Student: The target is a YcgL domain-containing protein from Cellvibrionaceae.

Target sequence: MSNTEKRLVDIYRCKKKEGMYLYINHGEAIEQLPQALQKVFVKAEKAMSLLLHPQRKLANADVHKVMQDLNDVGYYLQLPPKAEVNQQIENAKMPLSNP

Starting binder: SYSRREIFNILVKFYIKNPDMVDDIINDAEDEDGNTILVVDGVDHTFGPKDFPKLKELAKIVMKIMKKLKKLNQ

A model of the two together, with the target as the first chain:
Amino acid sequence: MSNTEKRLVDIYRCKKKEGMYLYINHGEAIEQLPQALQKVFVKAEKAMSLLLHPQRKLANADVHKVMQDLNDVGYYLQLPPKAEVNQQIENAKMPLSNP
Amino acid sequence: SYSRREIFNILVKFYIKNPDMVDDIINDAEDEDGNTILVVDGVDHTFGPKDFPKLKELAKIVMKIMKKLKKLNQ
Repeated sequence: MSNTEKRLVDIYRCKKKEGMYLYINHGEAIEQLPQALQKVFVKAEKAMSLLLHPQRKLANADVHKVMQDLNDVGYYLQLPPKAEVNQQIENAKMPLSNP
Repeated sequence: SYSRREIFNILVKFYIKNPDMVDDIINDAEDEDGNTILVVDGVDHTFGPKDFPKLKELAKIVMKIMKKLKKLNQ
């Protein structure tokens, strides 16, 4: 991890789901991401570009988590609040259902 | 190079499509490190540090106005 602590990101708006956004490193393409994510962000338009750093306060995300995800998997997916709850339940259905 | 009126119009259009992201503009506006790019109607609008005081001020105004209008339409 670079100790510069600054990262330019491009943020794309999901057309299919209002309130869902995808952050990727500037200069990278959505086509480099997992296929399932590409299908969700089909024909997505860039909404903005921001410079991130550890002290930056994001309204709907933790900048540390965003930068960690960008480092670890190359993207950060911002879900709408209600969709985040539904996704957590869906992702956890194995523990909630009988084996 | 953006006038206050131009920034206001850009921010209104941006808010309509991306209401959740306008607060991020406000939180960044004093950072000297780089440009903020807002994409509206397929056009990139680049704002540098010299624009940040106006951008922050107008973003607060736009958020207040647009939230009020959203309530009236409900």

All structures and binding effects here are computational predictions, with no experimental measurements behind them.

What does the binder edit V39S do?

Tutor: Predicted affinity is essentially unchanged, so the binder keeps Val39. Serine and valine both lie against target Lys46 and Ala47 and hydrogen-bond to Ala47, backbone to backbone. This strand pairing uses the main chain, which probably explains the tolerance.

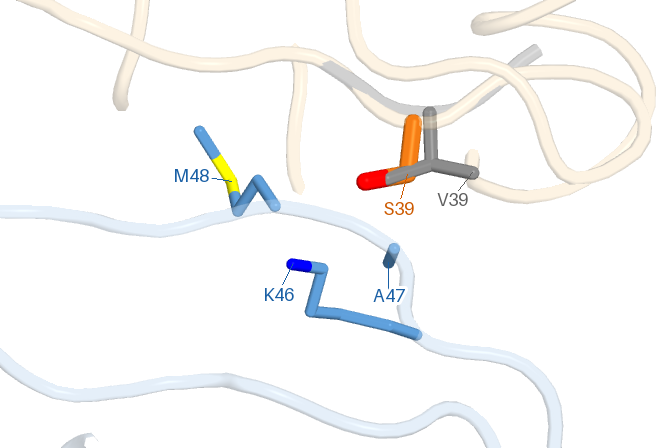
V39S beside target Lys46, Ala47 and Met48, with the old side chain gray, the new one orange and target residues blue. Dashes in these pictures mark polar contacts in a single prediction; the description keeps to bonds found in a majority of the models.

Student: What about D24K/I37Y?

Tutor: This mutant is predicted to impair binding and is set aside. Asp24, in the binder's second helix, touches target Leu58 and hydrogen-bonds to the backbone of Ala59, while binder Ile37 pairs with the target strand at Ser49. The mutant cannot be placed reliably, so its contacts and each edit's share of the loss are unknown.

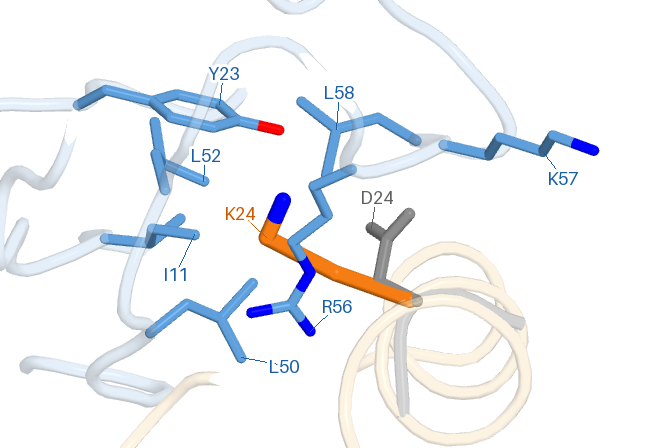
D24K laid onto the earlier pose, near target Arg56, Lys57 and Leu58.

Student: How does D23Q/N35P fare?

Tutor: Predicted affinity rises sharply, making this the best design so far. In a binder loop, Asn35 only grazes target Ser49, whereas Pro35 rests against target Leu8. Binder Gln23 touches target Ala59 as the aspartate does. Binder Asp24 also gains packing against target Ala59, and binder Asp28 against target Leu50. Proline may stiffen the loop while adding nonpolar contact, but neither edit can be credited alone.

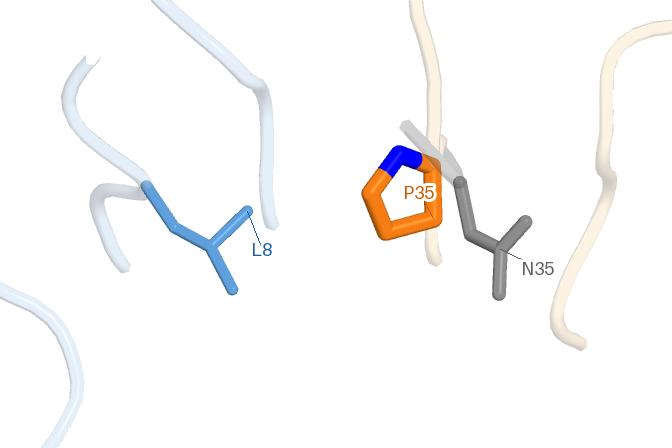
N35P beside target Leu8.

Student: With those carried forward, what does D24Y do?

Tutor: It is expected to reduce affinity, so Asp24 stays. The tyrosine reaches target Ile11 and Leu50 and hydrogen-bonds to target Tyr23 and Gln78, but gives up the bond to the Ala59 backbone. Binder Asp20 and Asn27 also lose their hydrogen bonds to target Asn60 and Lys57, respectively. The bulky ring seems to unsettle the helix's fit along this target loop.

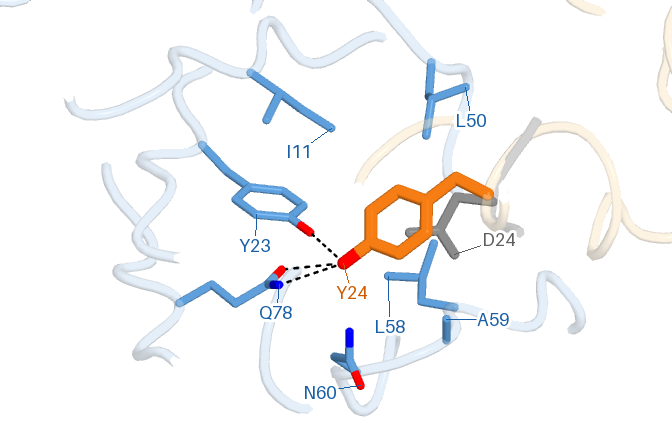
D24Y among target Ile11, Tyr23, Leu50, Ala59 and Gln78.

Student: And D31E?

Tutor: Predicted affinity falls, and the edit is dropped. Binder Asp31, in the second helix, hydrogen-bonds to target His53, while glutamate only skims target His53, Gln55 and Arg56. The charge is the same, so the extra length probably misplaces the carboxylate.

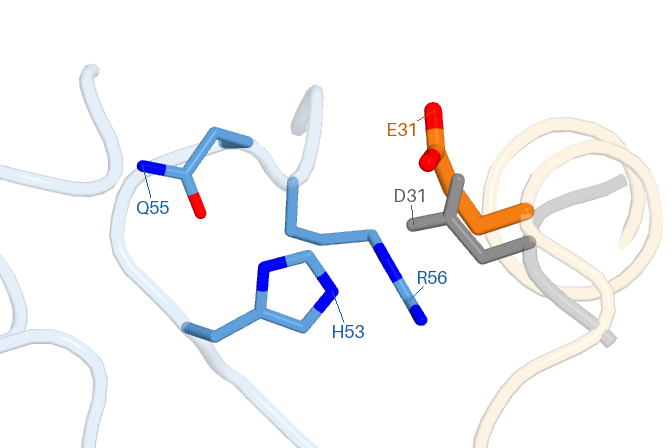
D31E near target His53, Gln55 and Arg56.

Student: What happens with K17Y/V39D?

Tutor: The pair is predicted to impair binding, and neither is kept. In the binder's first helix, Tyr17 still touches target Arg13 and removes the lysine's like charge. Binder Asp39 retains valine's contacts with target Lys46 and Ala47. These contacts do not explain the loss, though aspartate is generally a poor strand former.

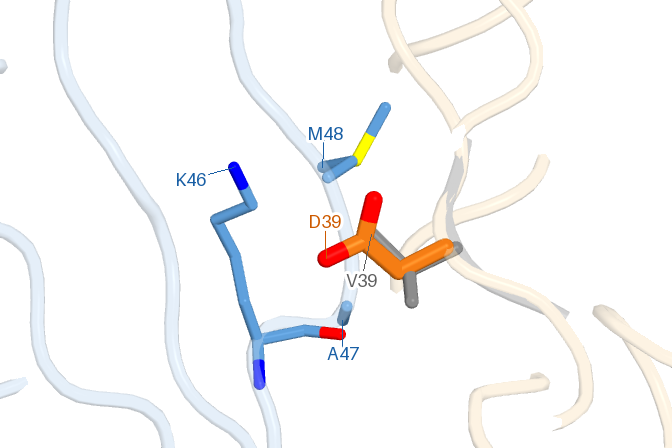
V39D beside target Lys46, Ala47 and Met48.

Student: What about G34S/D51Q?

Tutor: Affinity is expected to drop, so the best design so far stands. Binder Ser34 sits more closely against target Leu51 than glycine does, but binder Asp28 loses contact with target Leu50. Binder position 51, in the third helix, has no lasting target contact with either residue. The loop may need glycine's flexibility, although the two edits cannot be separated.

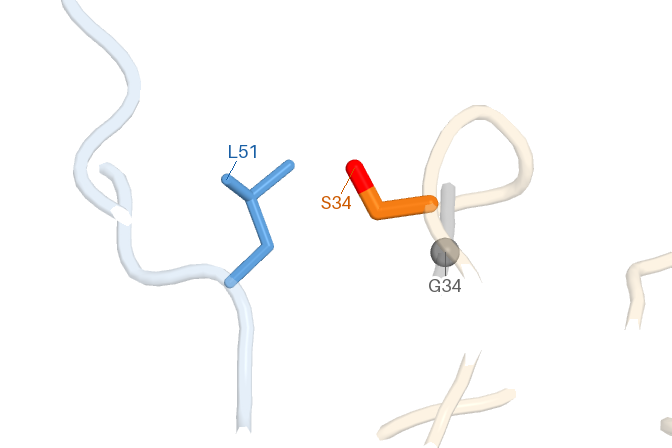
G34S beside target Leu51.

Student: How does M21Y/T36I compare?

Tutor: It is expected to reduce affinity and is not carried forward. Binder Met21, in the second helix, nestles against target Ile11, Tyr21 and Met48. Tyrosine keeps those neighbours, reaches target Asn60 and hydrogen-bonds to target Tyr23. Binder strand position 36 hardly meets the target either way. Flexible methionine may fit this nonpolar patch better than a rigid ring, but T36I could also be responsible.

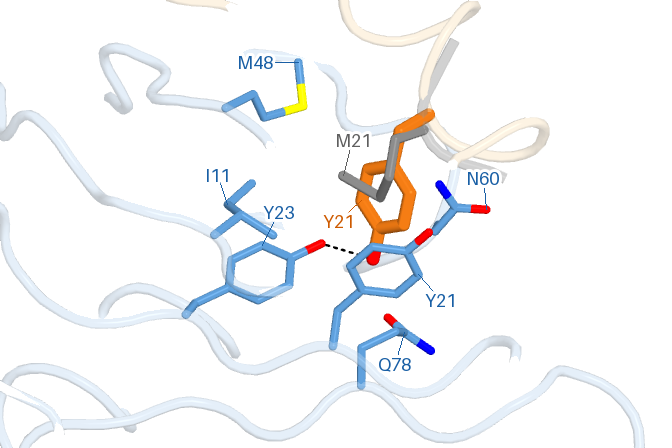
M21Y among target Ile11, Tyr21, Tyr23, Met48 and Asn60.

Student: What does D28A do?

Tutor: It is predicted to improve binding greatly, giving the new best design so far. Binder Asp28, in the second helix, lies against target Leu50 and forms a salt bridge with target Arg56, while alanine only brushes them. Lost contacts alone cannot explain a gain. Possibly, stripping water from a carboxylate beside a leucine costs more than the bridge repays, and alanine also favors a helix.

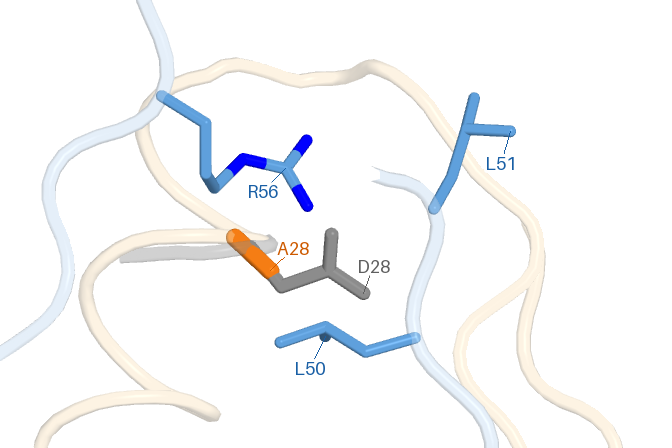
D28A near target Leu50, Leu51 and Arg56.

Student: Building on that, what about N18Y/D20V?

Tutor: Predicted affinity holds about level, so neither is adopted. In the binder loop, Tyr18 leans on target Arg13, Tyr21 and Ala47, which asparagine scarcely reaches. Binder Val20, like aspartate, touches target Tyr21 and Pro81 and hydrogen-bonds through its own backbone to target Asn60. The added contact brings no evident net benefit.

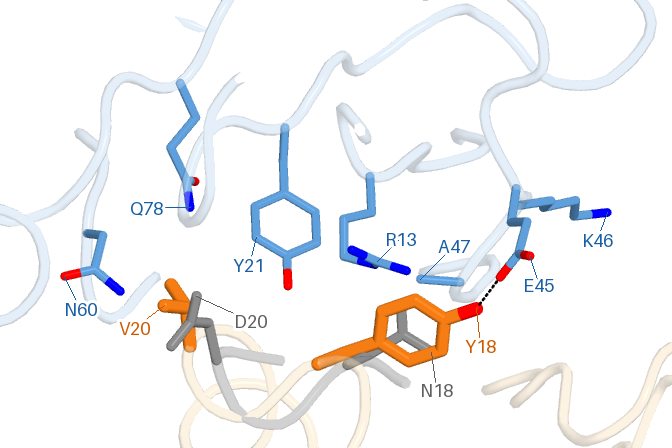
N18Y/D20V near target Arg13, Tyr21, Ala47 and Asn60.

Student: And K17R/A28S?

Tutor: Little change in binding is predicted, and the binder keeps Lys17 and Ala28. Arginine, like lysine in this design, forms a salt bridge with target Glu45 while sitting near the positive target Arg13. Serine, like alanine, makes only glancing contact with target Leu50 and Arg56. Both edits appear to preserve the local chemistry.

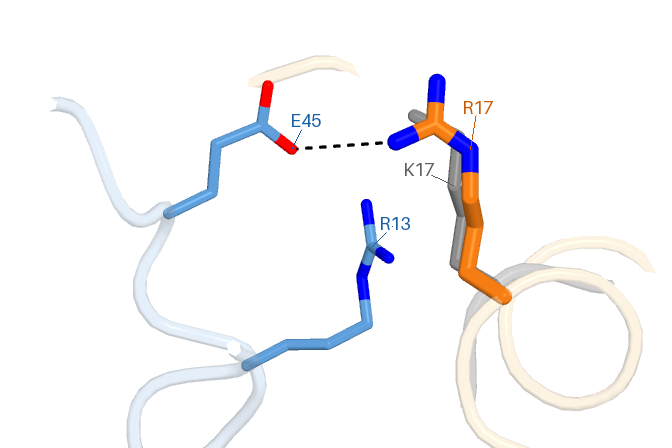
K17R near target Arg13 and Glu45.

Student: What happens with D33K?

Tutor: Predicted affinity falls steeply, so Asp33 stays. This binder loop residue forms a salt bridge with target Lys6, touches target Leu51 and hydrogen-bonds through its backbone to target Arg56. Lysine holds none of these contacts. Reversing the charge probably turns attraction to Lys6 into repulsion.

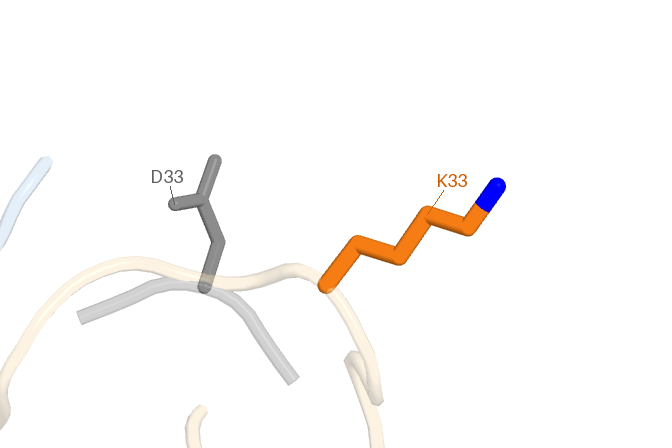
D33K with the old binder laid onto the new pose, and no target residue close enough to be drawn.

Student: How does A28D/V39I fare?

Tutor: It is expected to reduce affinity greatly and is set aside. Binder Asp28 regains its salt bridge with target Arg56, while binder Asp31 loses its packing against that arginine. Binder Ile39 keeps the strand pairing and adds contact with target Met48. Aspartate is the likelier cause, since D28A alone has a large opposite effect, but V39I may contribute.

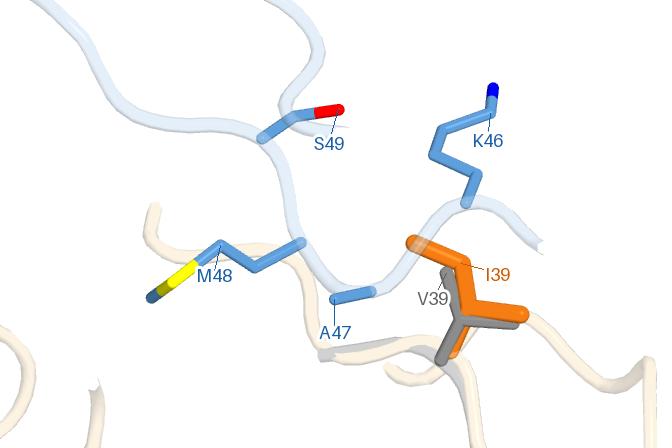
V39I beside target Lys46, Ala47, Met48 and Ser49.

Student: What about D31H?

Tutor: The edit is predicted to impair binding, so Asp31 remains. In the best design so far, this binder aspartate hydrogen-bonds to target His53 and forms a salt bridge with target Arg56. Histidine makes no persistent contact. Together with D31E, this suggests that both short reach and negative charge matter.

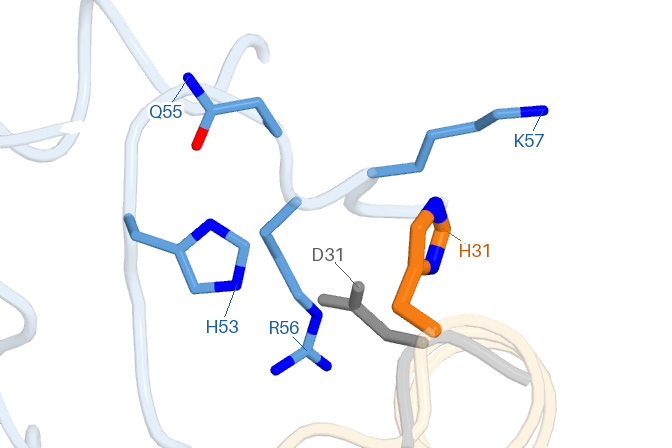
D31H near target His53, Gln55, Arg56 and Lys57.

Student: And K17D/A28E?

Tutor: A large fall in affinity is predicted, and neither edit is kept. Binder Asp17 touches target Arg13 and hydrogen-bonds to it through the backbone, but lysine's salt bridge with target Glu45 is gone. Binder Glu28 meets target Leu50 and bridges to Arg56, much as aspartate does. That fits a penalty for an acid at position 28, although the charge reversal at 17 may share the blame.

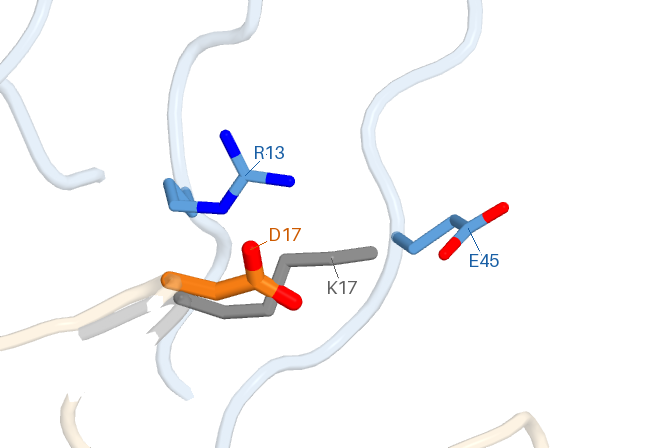
K17D near target Arg13 and Glu45.

Student: What does F14L do?

Tutor: It lowers predicted affinity, so Phe14 stays. This ring in the binder's first helix covers target Ala47 and Met48, which leucine hardly reaches. Binder Leu38 also loses contact with Met48. New contacts elsewhere, including binder Ile25 against Met48, apparently do not replace the broad aromatic surface.

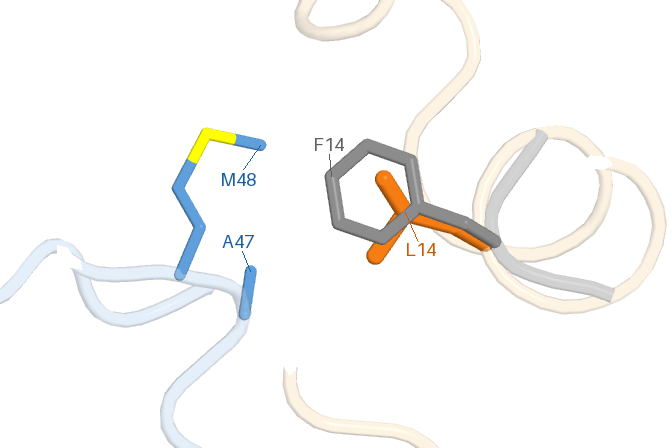
F14L beside target Ala47 and Met48.

Student: Which design is best overall?

Tutor: The one carrying D23Q/D28A/N35P, a combination expected to enhance affinity greatly over the starting binder.

Final binder: SYSRREIFNILVKFYIKNPDMVQDIINAAEDEDGPTILVVDGVDHTFGPKDFPKLKELAKIVMKIMKKLKKLNQ

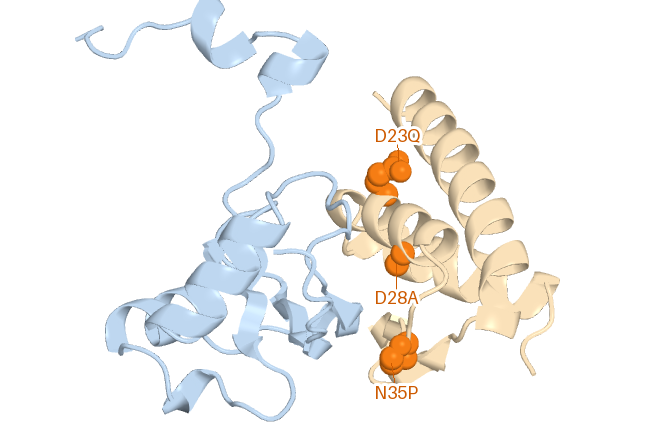
The final complex, with the target pale blue, the binder pale orange and side chains that differ from the start as orange spheres.

Student: What does this target want from a binder?

Tutor: The predictions favor a nonpolar centre, with binder Phe14 over target Ala47 and Met48, and binder Met21 against target Ile11, Tyr21 and Met48. Beside it, binder Ile37 and Val39 pair through their backbones with target Ser49 and Ala47, and serine is tolerated at 39.

Around that centre they favor short acids in specific places: binder Asp24 at the target's Ala59 backbone, Asp31 at target His53 and Arg56, and Asp33 at target Lys6. Binder position 28 does best small and neutral, while lysine or arginine at 17 can pair with target Glu45. Binder Gln23 and Pro35 are favored as a pair.

The predictions argue against an acid at binder position 28, tyrosine at 24, glutamate or histidine at 31, lysine at 33 and leucine at 14. An extra contact, even a salt bridge, does not by itself raise predicted affinity.